# Tuning a minibinder against Mobilization protein A

The target was Mobilization protein A from Eubacteriales, possibly a single domain of it: MAIYHLSTKIIGRSTGRTATAAAAYRAGIKIKDTRSGLLFDYTRRQHVGWRAIAAPDDAPAWALDRAKLWNAVEAAEKRGDAQLAREVEISLPLELSHLERLALIAAFVEAEFVKRGMVADIAVHDNIGNPHVHLLLTMRELKADGFGKKVREWNDKTLLEEWREA

The starting design was an 80-residue minibinder: MRIILELDSESAEILLKLLEEAKKLREKSGRKFDFDSTESGGRPAIVFNYKQFSFEDLKKFAEENGLEDEYEEFDDRLRQ

Computed backbone of the complex, before any changes:
Amino acid sequence: MAIYHLSTKIIGRSTGRTATAAAAYRAGIKIKDTRSGLLFDYTRRQHVGWRAIAAPDDAPAWALDRAKLWNAVEAAEKRGDAQLAREVEISLPLELSHLERLALIAAFVEAEFVKRGMVADIAVHDNIGNPHVHLLLTMRELKADGFGKKVREWNDKTLLEEWREA
Amino acid sequence: MRIILELDSESAEILLKLLEEAKKLREKSGRKFDFDSTESGGRPAIVFNYKQFSFEDLKKFAEENGLEDEYEEFDDRLRQ
């Protein structure tokens, strides 16, 4: 029985982290954090494959702009100990084509996160022999009028089962 | 669900070719298919509504219309 790796963690401000830095690092890009004025530049990162954002149909257009999305998250969370984002990391099957992996990821993201109003920032890392996807998820649903309630319905065992079925 | 997919220029060109052909056929049958070509962070990007046209639909379309070579080339380039 093969068990694929799936793990989750919370990106919290109290540990000195920001949603903008987390997103920039995983996607291998540059994001200016408006709240702090700092520039997070990870454009020299290697092995970052394709990148995407998936959002609910009624989300604002800016949700599809990685810099705007994560700066909006930072602005919406006022506390110094705020939980800013959830990361899900999943190993990808070696036997699948790249587009098959994309289809699997899109189906999983829709069923588990976007259906509940979350926005998913997707970055695939294609290390030889060890492809992984990082999902950086908003903690809150996002509607046309902005961020709403926090979404709190997951654990690692249930997510792994849903991934295998996807 | 709306998806924005960031691609290199060659991958975006191939995907746009496939999507434009699929749109022509879907519009003849009265089915909606909306997508846009844009940029995200200085890179080419394609935005589309995944419920209107999924990646599984793309594979089926390519097989039915003799575009398997373009589909396979796009797949090979997604590694970038």
């Amino acid at each position: 029985m093969a068990i694929y790796h799936l793990s989750t963690k919370i990106i919290g401000r109290s540990t000195g982290r920001t949603a903008t830095a987390a997103a920039a690092y995983r996607a291998g890009i540059k994001i200016k954090d408006t709240r702090s004025g700092l520039l997070f530049d990870y454009t020299r990162r290697q092995h970052v494959g394709w990148r995407a954002i998936a959002a609910p149909d009624d989300a604002p257009a800016w949700a599809l702009d990685r810099a705007k999305l994560w700066n909006a998250v930072e602005a919406a969370e006022k506390r110094g100990d705020a939980q800013l984002a959830r990361e899900v990391e999943i190993s990808l099957p070696l036997e699948l084509s790249h587009l098959e992996r994309l289809a699997l990821i899109a189906a999983f993201v829709e069923a588990e996160f976007v259906k509940r109003g979350m926005v998913a920032d997707i970055a695939v890392h294609d290390n030889i022999g060890n492809p992984h996807v990082h999902l950086l998820l908003t903690m809150r649903e996002l509607k046309a009028d902005g961020f709403g309630k926090k979404v709190r319905e997951w654990n690692d065992k249930t997510l792994l089962e849903e991934w295998r079925e996807a | 669900m709306r998806i924005i997919l960031e691609l290199d220029s060659e991958s975006a060109e191939i995907l746009l070719k496939l999507l434009e052909e699929a749109k022509k056929l879907r519009e003849k049958s009265g089915r909606k298919f909306d997508f846009d070509s844009t940029e995200s962070g200085g890179r080419p990007a394609i935005v589309f509504n995944y419920k209107q046209f999924s990646f599984e639909d793309l594979k089926k379309f390519a097989e039915e219309n003799g575009l398997e070579d373009e589909y396979e080339e796009f797949d090979d380039r997604l590694r970038q």

The binder's first strand paired with a target strand running from Arg51 to Ala55. Alongside it, two binder helices leaned against the target helix carrying Leu99, Leu102, Ala103 and Ala106. All structures and binding verdicts here were computed, not measured.

Each variant changed the binder and was compared with the parent sequence, meaning the best design up to that point.

## Variant 1

Phe55, which rested against target Leu102, Ala103 and Ala106, was changed to Arg. The predicted effect was negative. Arginine kept the Ala103 contact and formed a salt bridge with target Glu100, which apparently did not repay the lost hydrophobic packing.

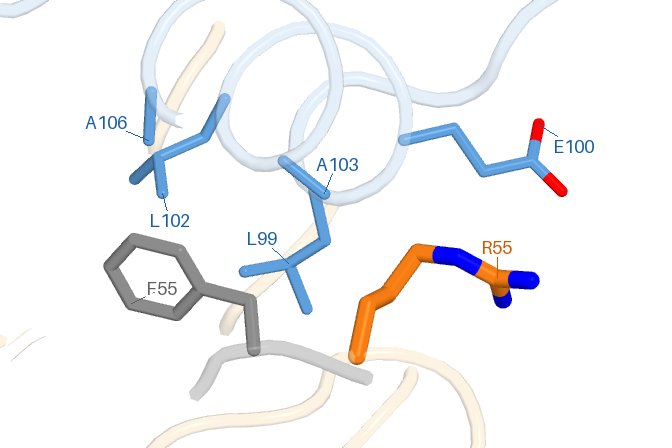
Phe55 to Arg near target Glu100, Leu102 and Ala103, with the old side chain gray, the new one orange and target residues blue. Here and below, any dashes link polar atoms that lie close in one sampled model; only those that persist from model to model count as bonds in the text.

## Variant 2

Arg2 to Val came with Phe55 to Lys. Arg2 had paired with target Ala55, touched Leu64 and hydrogen-bonded to the Ala59 backbone, while Phe55 lay on the target helix. The changes were predicted to impair binding. Valine kept only the strand pairing, and lysine shifted to target Leu99 and Glu100. Either could have been responsible.

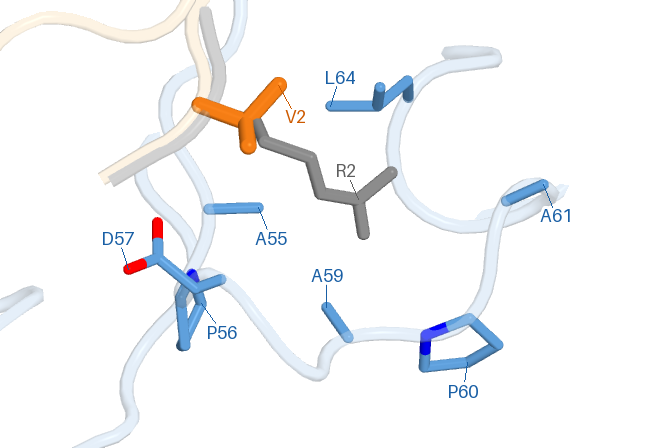
Arg2 to Val beside target Ala55, Ala59 and Leu64.

## Variant 3

This variant combined Arg26 to Tyr with Arg79 to Met. Arg26 had no lasting target contact, and Arg79 touched target His98. The predicted effect was positive, and both changes entered the parent sequence. Tyr26 stayed off the interface, while Met79 reached target Gly49, Trp50 and Val124 as well as His98. A flexible nonpolar chain suits that patch, making Met79 the likelier contributor, though it was not tested alone.

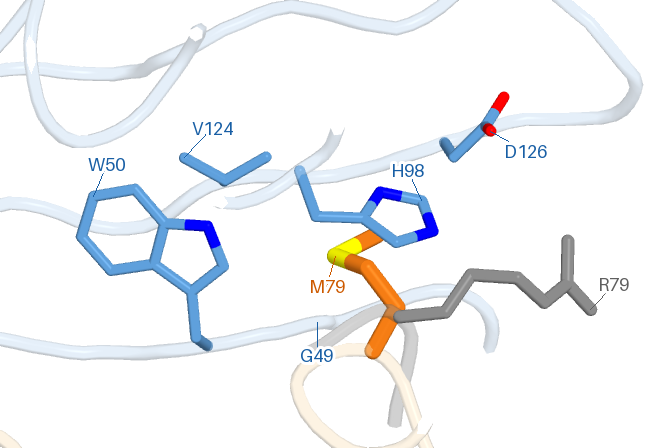
Arg79 to Met among target Gly49, Trp50, His98 and Val124.

## Variant 4

Ser29 to Gln, off the interface, accompanied Asn49 to Asp, where asparagine had grazed target Asp57. Predicted binding was essentially unchanged, so the parent sequence stayed. Asp49 put two negative charges close together and binder Met79 lost contact with target Trp50, without an evident net cost.

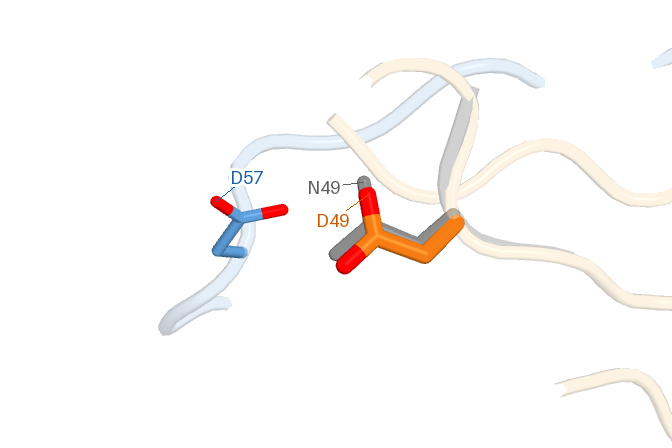
Asn49 to Asp next to target Asp57.

## Variant 5

Ser37 to Ala was paired with Tyr50 to Leu. Of the old residues, only Tyr50 engaged the target, at Ala106. The predicted effect was neutral, and neither change was kept. Leucine hardly reached Ala106, but a new hydrogen bond from binder Asn49 to target Asp57 may have compensated.

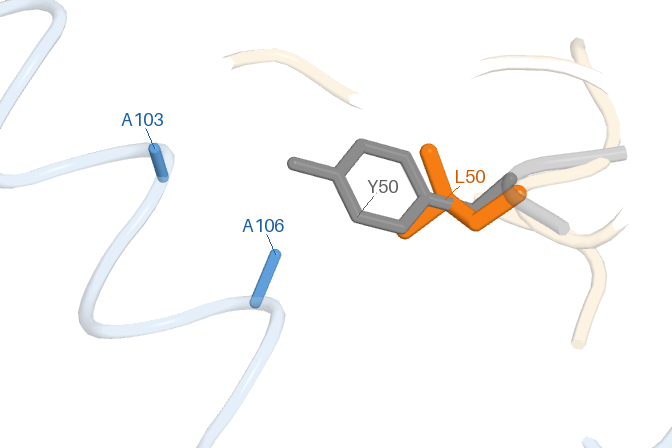
Tyr50 to Leu near target Ala103 and Ala106.

## Variant 6

The changes were Ile4 to Tyr and Asn49 to His. Ile4 had paired with target Ile53 and nestled against Ile53 and Leu64, while Asn49 skimmed target Asp57. Together they were predicted to impair binding. Both replacements kept the same partners, so the contacts do not explain the result.

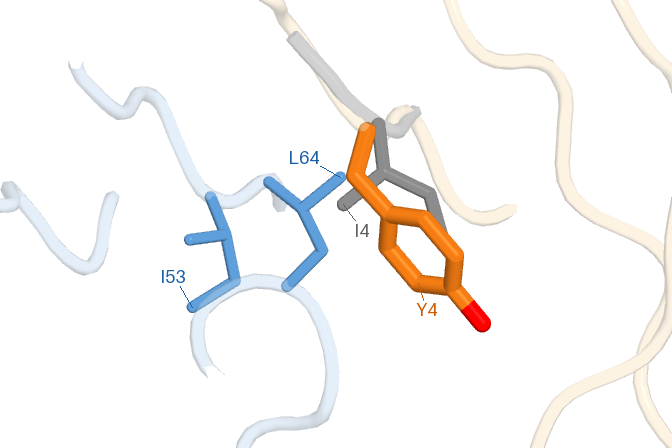
Ile4 to Tyr beside target Ile53 and Leu64.

## Variant 7

Glu6 to Asn came with Lys51 to Pro. Glu6 had formed salt bridges with target Arg51 and Arg66, whereas binder Lys51 only brushed target Glu110. This pair had a negative predicted effect. Asn6 preserved the strand pairing and hydrogen-bonded to Arg66, but a neutral amide cannot form salt bridges. That loss is a plausible cause, although proline may also have strained its loop.

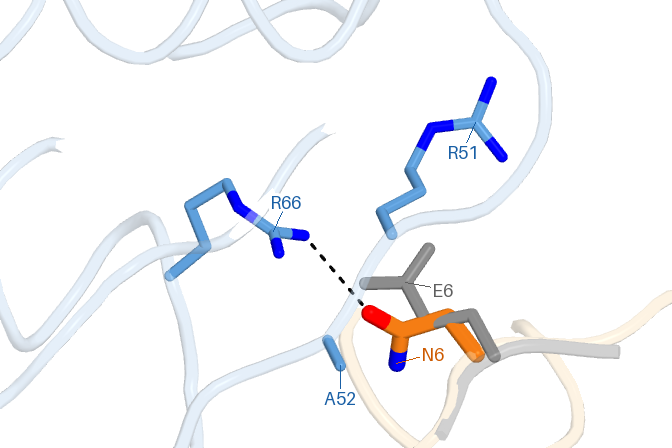
Glu6 to Asn near target Arg51 and Arg66.

## Variant 8

Gly41 to Tyr was combined with Phe55 to Val. Gly41 sat in a loop without a regular target partner, and Phe55 touched target Leu102 and Ala103. The variant was predicted to improve binding and became the parent sequence.

Tyr41 lay against target Ile29, Arg66 and Ala67, hydrogen-bonding to Asp65 and the backbones of Arg66 and Ala67. Val55 made nonpolar contact with target Leu99 and Ala103. The tyrosine's new foothold offers a likely explanation, but the two contributions were not separated.

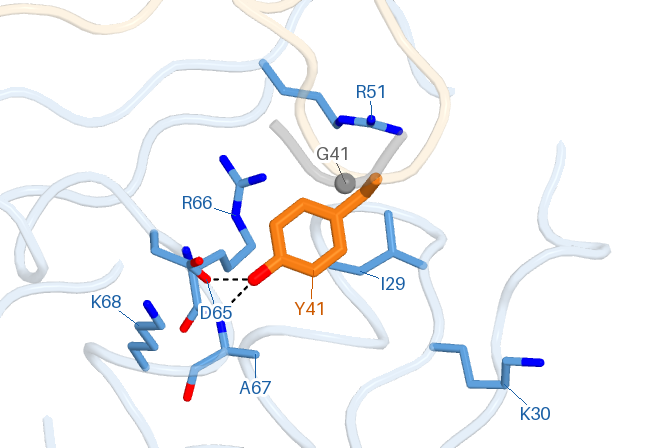
Gly41 to Tyr among target Ile29, Asp65, Arg66 and Ala67.

## Variant 9

Met1 to Lys and Arg2 to Met altered the binder's N-terminus. The Met1 side chain had tucked against target Ala106, Glu110 and Val114, and that of Arg2 reached target Asp57, Ala59 and Leu64. The predicted effect was strongly negative. Both positions kept their backbone hydrogen bonds, but of those side-chain contacts only Glu110 remained. A charged lysine probably suited the largely nonpolar niche poorly, with losses at position 2 perhaps adding to the cost.

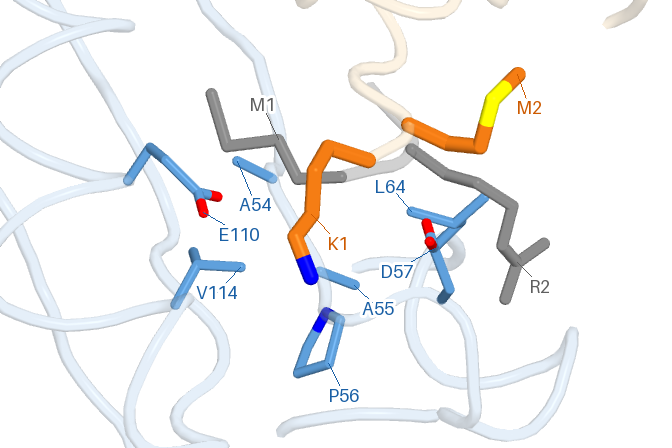
Met1 to Lys and Arg2 to Met near target Asp57, Leu64, Glu110 and Val114.

## Variant 10

Met1, in that same niche, was changed to Gln on its own. This was predicted to impair binding severely. Glutamine still touched target Glu110 and Val114, but exchanged packing against Ala106 for a hydrogen bond to its backbone. Since the two side chains are similar in size, methionine's hydrophobic character was probably what mattered.

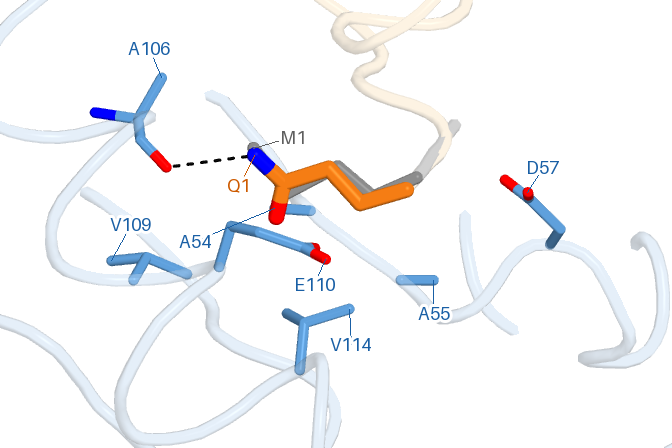
Met1 to Gln beside target Ala106, Glu110 and Val114.

## Variant 11

Ser40, in marginal contact with target Arg51, was changed to Ala. The predicted effect was positive, and the change joined the parent sequence. The backbones of binder Ala40 and Tyr41 now both hydrogen-bonded to Arg51. Removing the hydroxyl may have let this segment settle against the arginine.

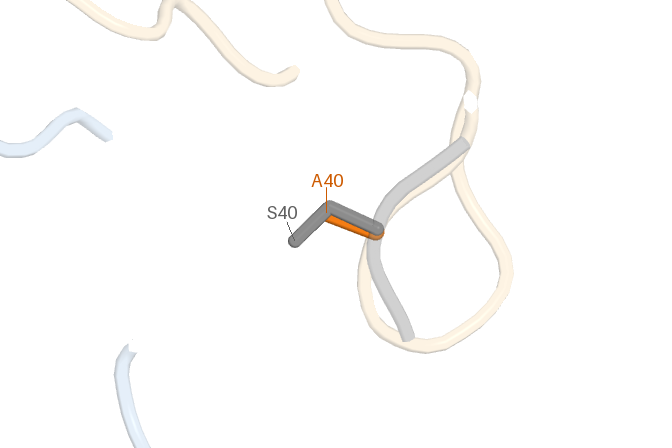
Ser40 to Ala, with no target residue near enough to be drawn.

## Variant 12

Arg2 to Pro came with the reversion Val55 to Phe. Arg2 had contacted target Ala55 and Leu64, and Val55 target Leu99 and Ala103. The combination was predicted to impair binding. Proline kept a backbone bond to Ala55 but traded Leu64 for target Pro56 and Asp57, while Phe55 touched only Leu102. Binder Met1 also lost target Ala106, suggesting that a rigid neighbor might have disturbed it.

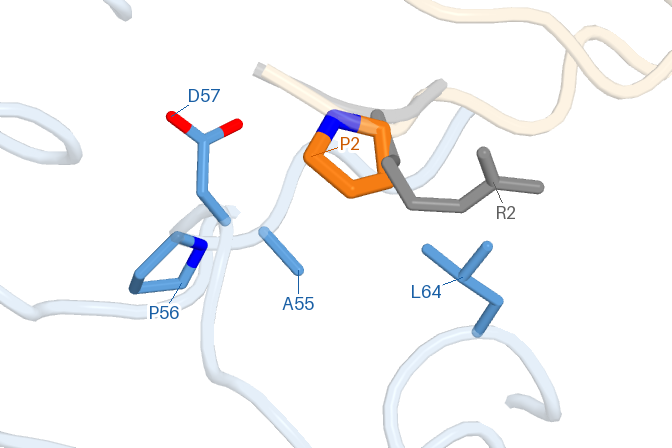
Arg2 to Pro near target Ala55, Pro56, Asp57 and Leu64.

## Variant 13

The changes were Val47 to Phe and Phe74 to Arg. Val47 had scarcely reached target Leu64, and Phe74 leaned on target Leu99. A large negative effect was predicted. Phe47 now met Leu64, but Arg74 left Leu99. Binder Leu78 also lost target Trp50 and Leu99, and binder Met79 lost target Val124. The new charge may have unsettled this whole hydrophobic face.

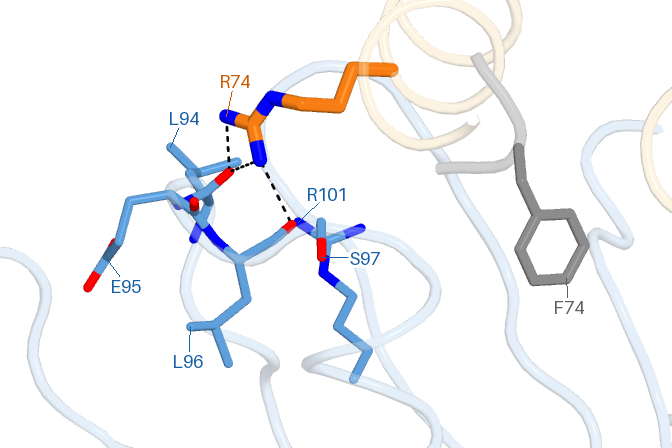
Phe74 to Arg near target Glu95, Ser97 and Arg101, with the old binder superimposed on the new pose.

## Variant 14

Arg2 to Ile accompanied Tyr41 to Asp. Arg2 had touched target Ala55 and Leu64, while Tyr41 engaged target Ile29, Arg51 and Asp65 through Ala67. Predicted binding held about level, and the parent sequence was retained. Isoleucine preserved the contacts at position 2. Aspartate kept Ile29 and formed a salt bridge with target Arg66, perhaps making up for the tyrosine's lost hydrogen bonds.

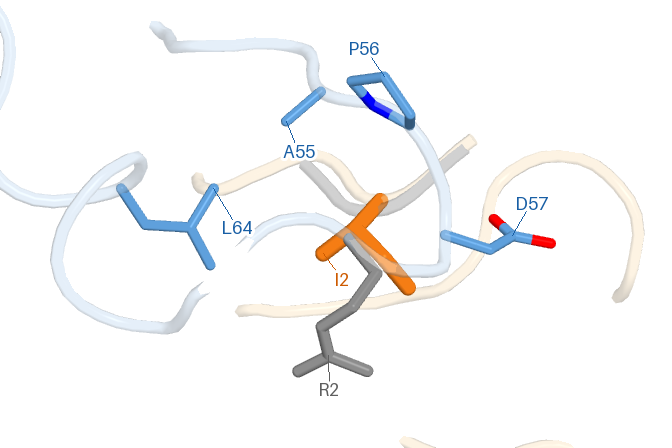
Arg2 to Ile beside target Ala55 and Leu64.

## Variant 15

Arg2 to Pro was now paired with Tyr50 to Leu. Arg2 had contacted target Ala55 and Leu64, and Tyr50 target Ala106. These changes were predicted to impair binding greatly. Proline again gave up Leu64, leucine only grazed Ala106, and binder Tyr41 and Arg43 lost hydrogen bonds to the target. Because Leu50 had been tolerated in variant 5, proline or the combination was the likelier cause.

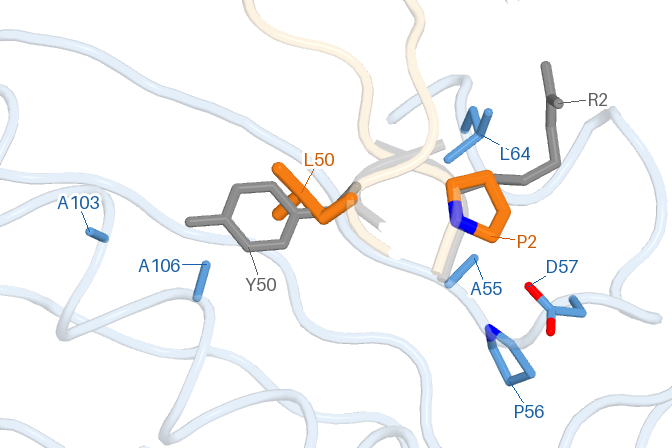
Arg2 to Pro and Tyr50 to Leu near target Ala55, Leu64 and Ala106.

## Variant 16

Lys51 to Arg came with Asp75 to Ser. Lys51 had lightly touched target Glu110, and Asp75 hydrogen-bonded to target Ser97 and the backbones of His98 and Leu99. The predicted effect was negative. The new arginine formed a salt bridge with Glu110, but serine lost the His98 bond. Aspartate may have been the better cap for the start of the target helix, where exposed backbone NH groups welcome a negative charge.

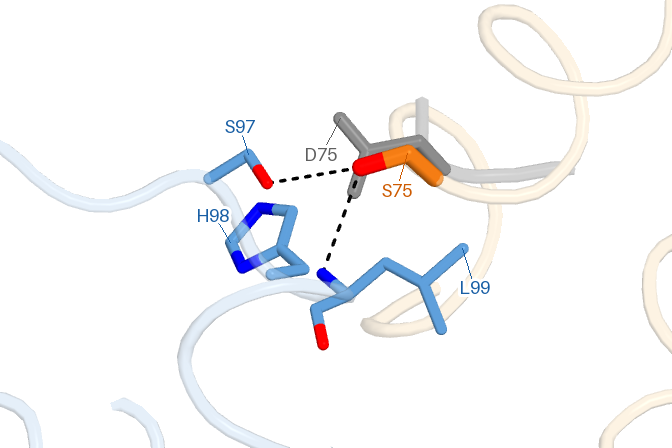
Asp75 to Ser beside target Ser97, His98 and Leu99.

## The resulting design

The best design overall was variant 11: MRIILELDSESAEILLKLLEEAKKLYEKSGRKFDFDSTEAYGRPAIVFNYKQFSVEDLKKFAEENGLEDEYEEFDDRLMQ

It carried Arg26 to Tyr, Ser40 to Ala, Gly41 to Tyr, Phe55 to Val and Arg79 to Met. Together these were predicted to improve binding greatly over the start, and the interface was modelled with confidence.

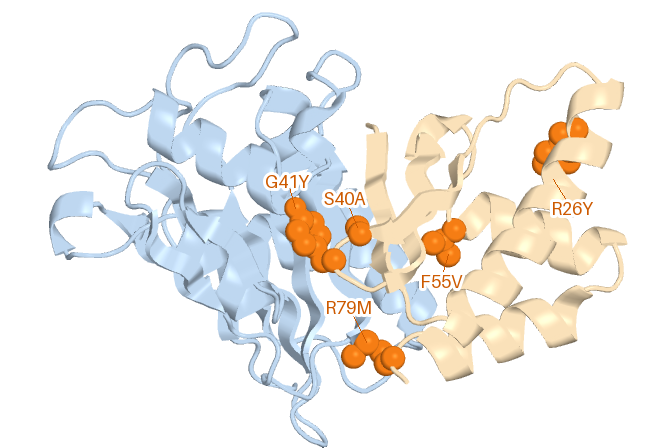
The final complex, with the target pale blue, the binder pale orange and side chains that differ from the start as orange spheres.

## What this target wants

The predictions favored a binder strand paired with target Arg51 through Ala55 and secured at both ends. Hydrophobic Met1 had the clearest support, while acidic Glu6 complemented target Arg51 and Arg66. Between them, the better designs kept Ile4 and either Arg or Ile at position 2, both positions touching target Leu64.

Around the target helix and Trp50, the models favored nonpolar side chains at binder positions 55, 74, 78 and 79, with Asp75 capping that helix. They also preferred Ala over Ser at binder position 40, and a side chain at 41 that reached target Arg66, whether Tyr or Asp.

The changes to avoid, by these predictions, were polar residues at position 1 and positive charges at 55. Proline at 2 and arginine at 74 also looked unfavorable, though both were tested only alongside other changes. At positions 1 and 55, a new hydrogen bond or salt bridge did not make up for lost hydrophobic contact.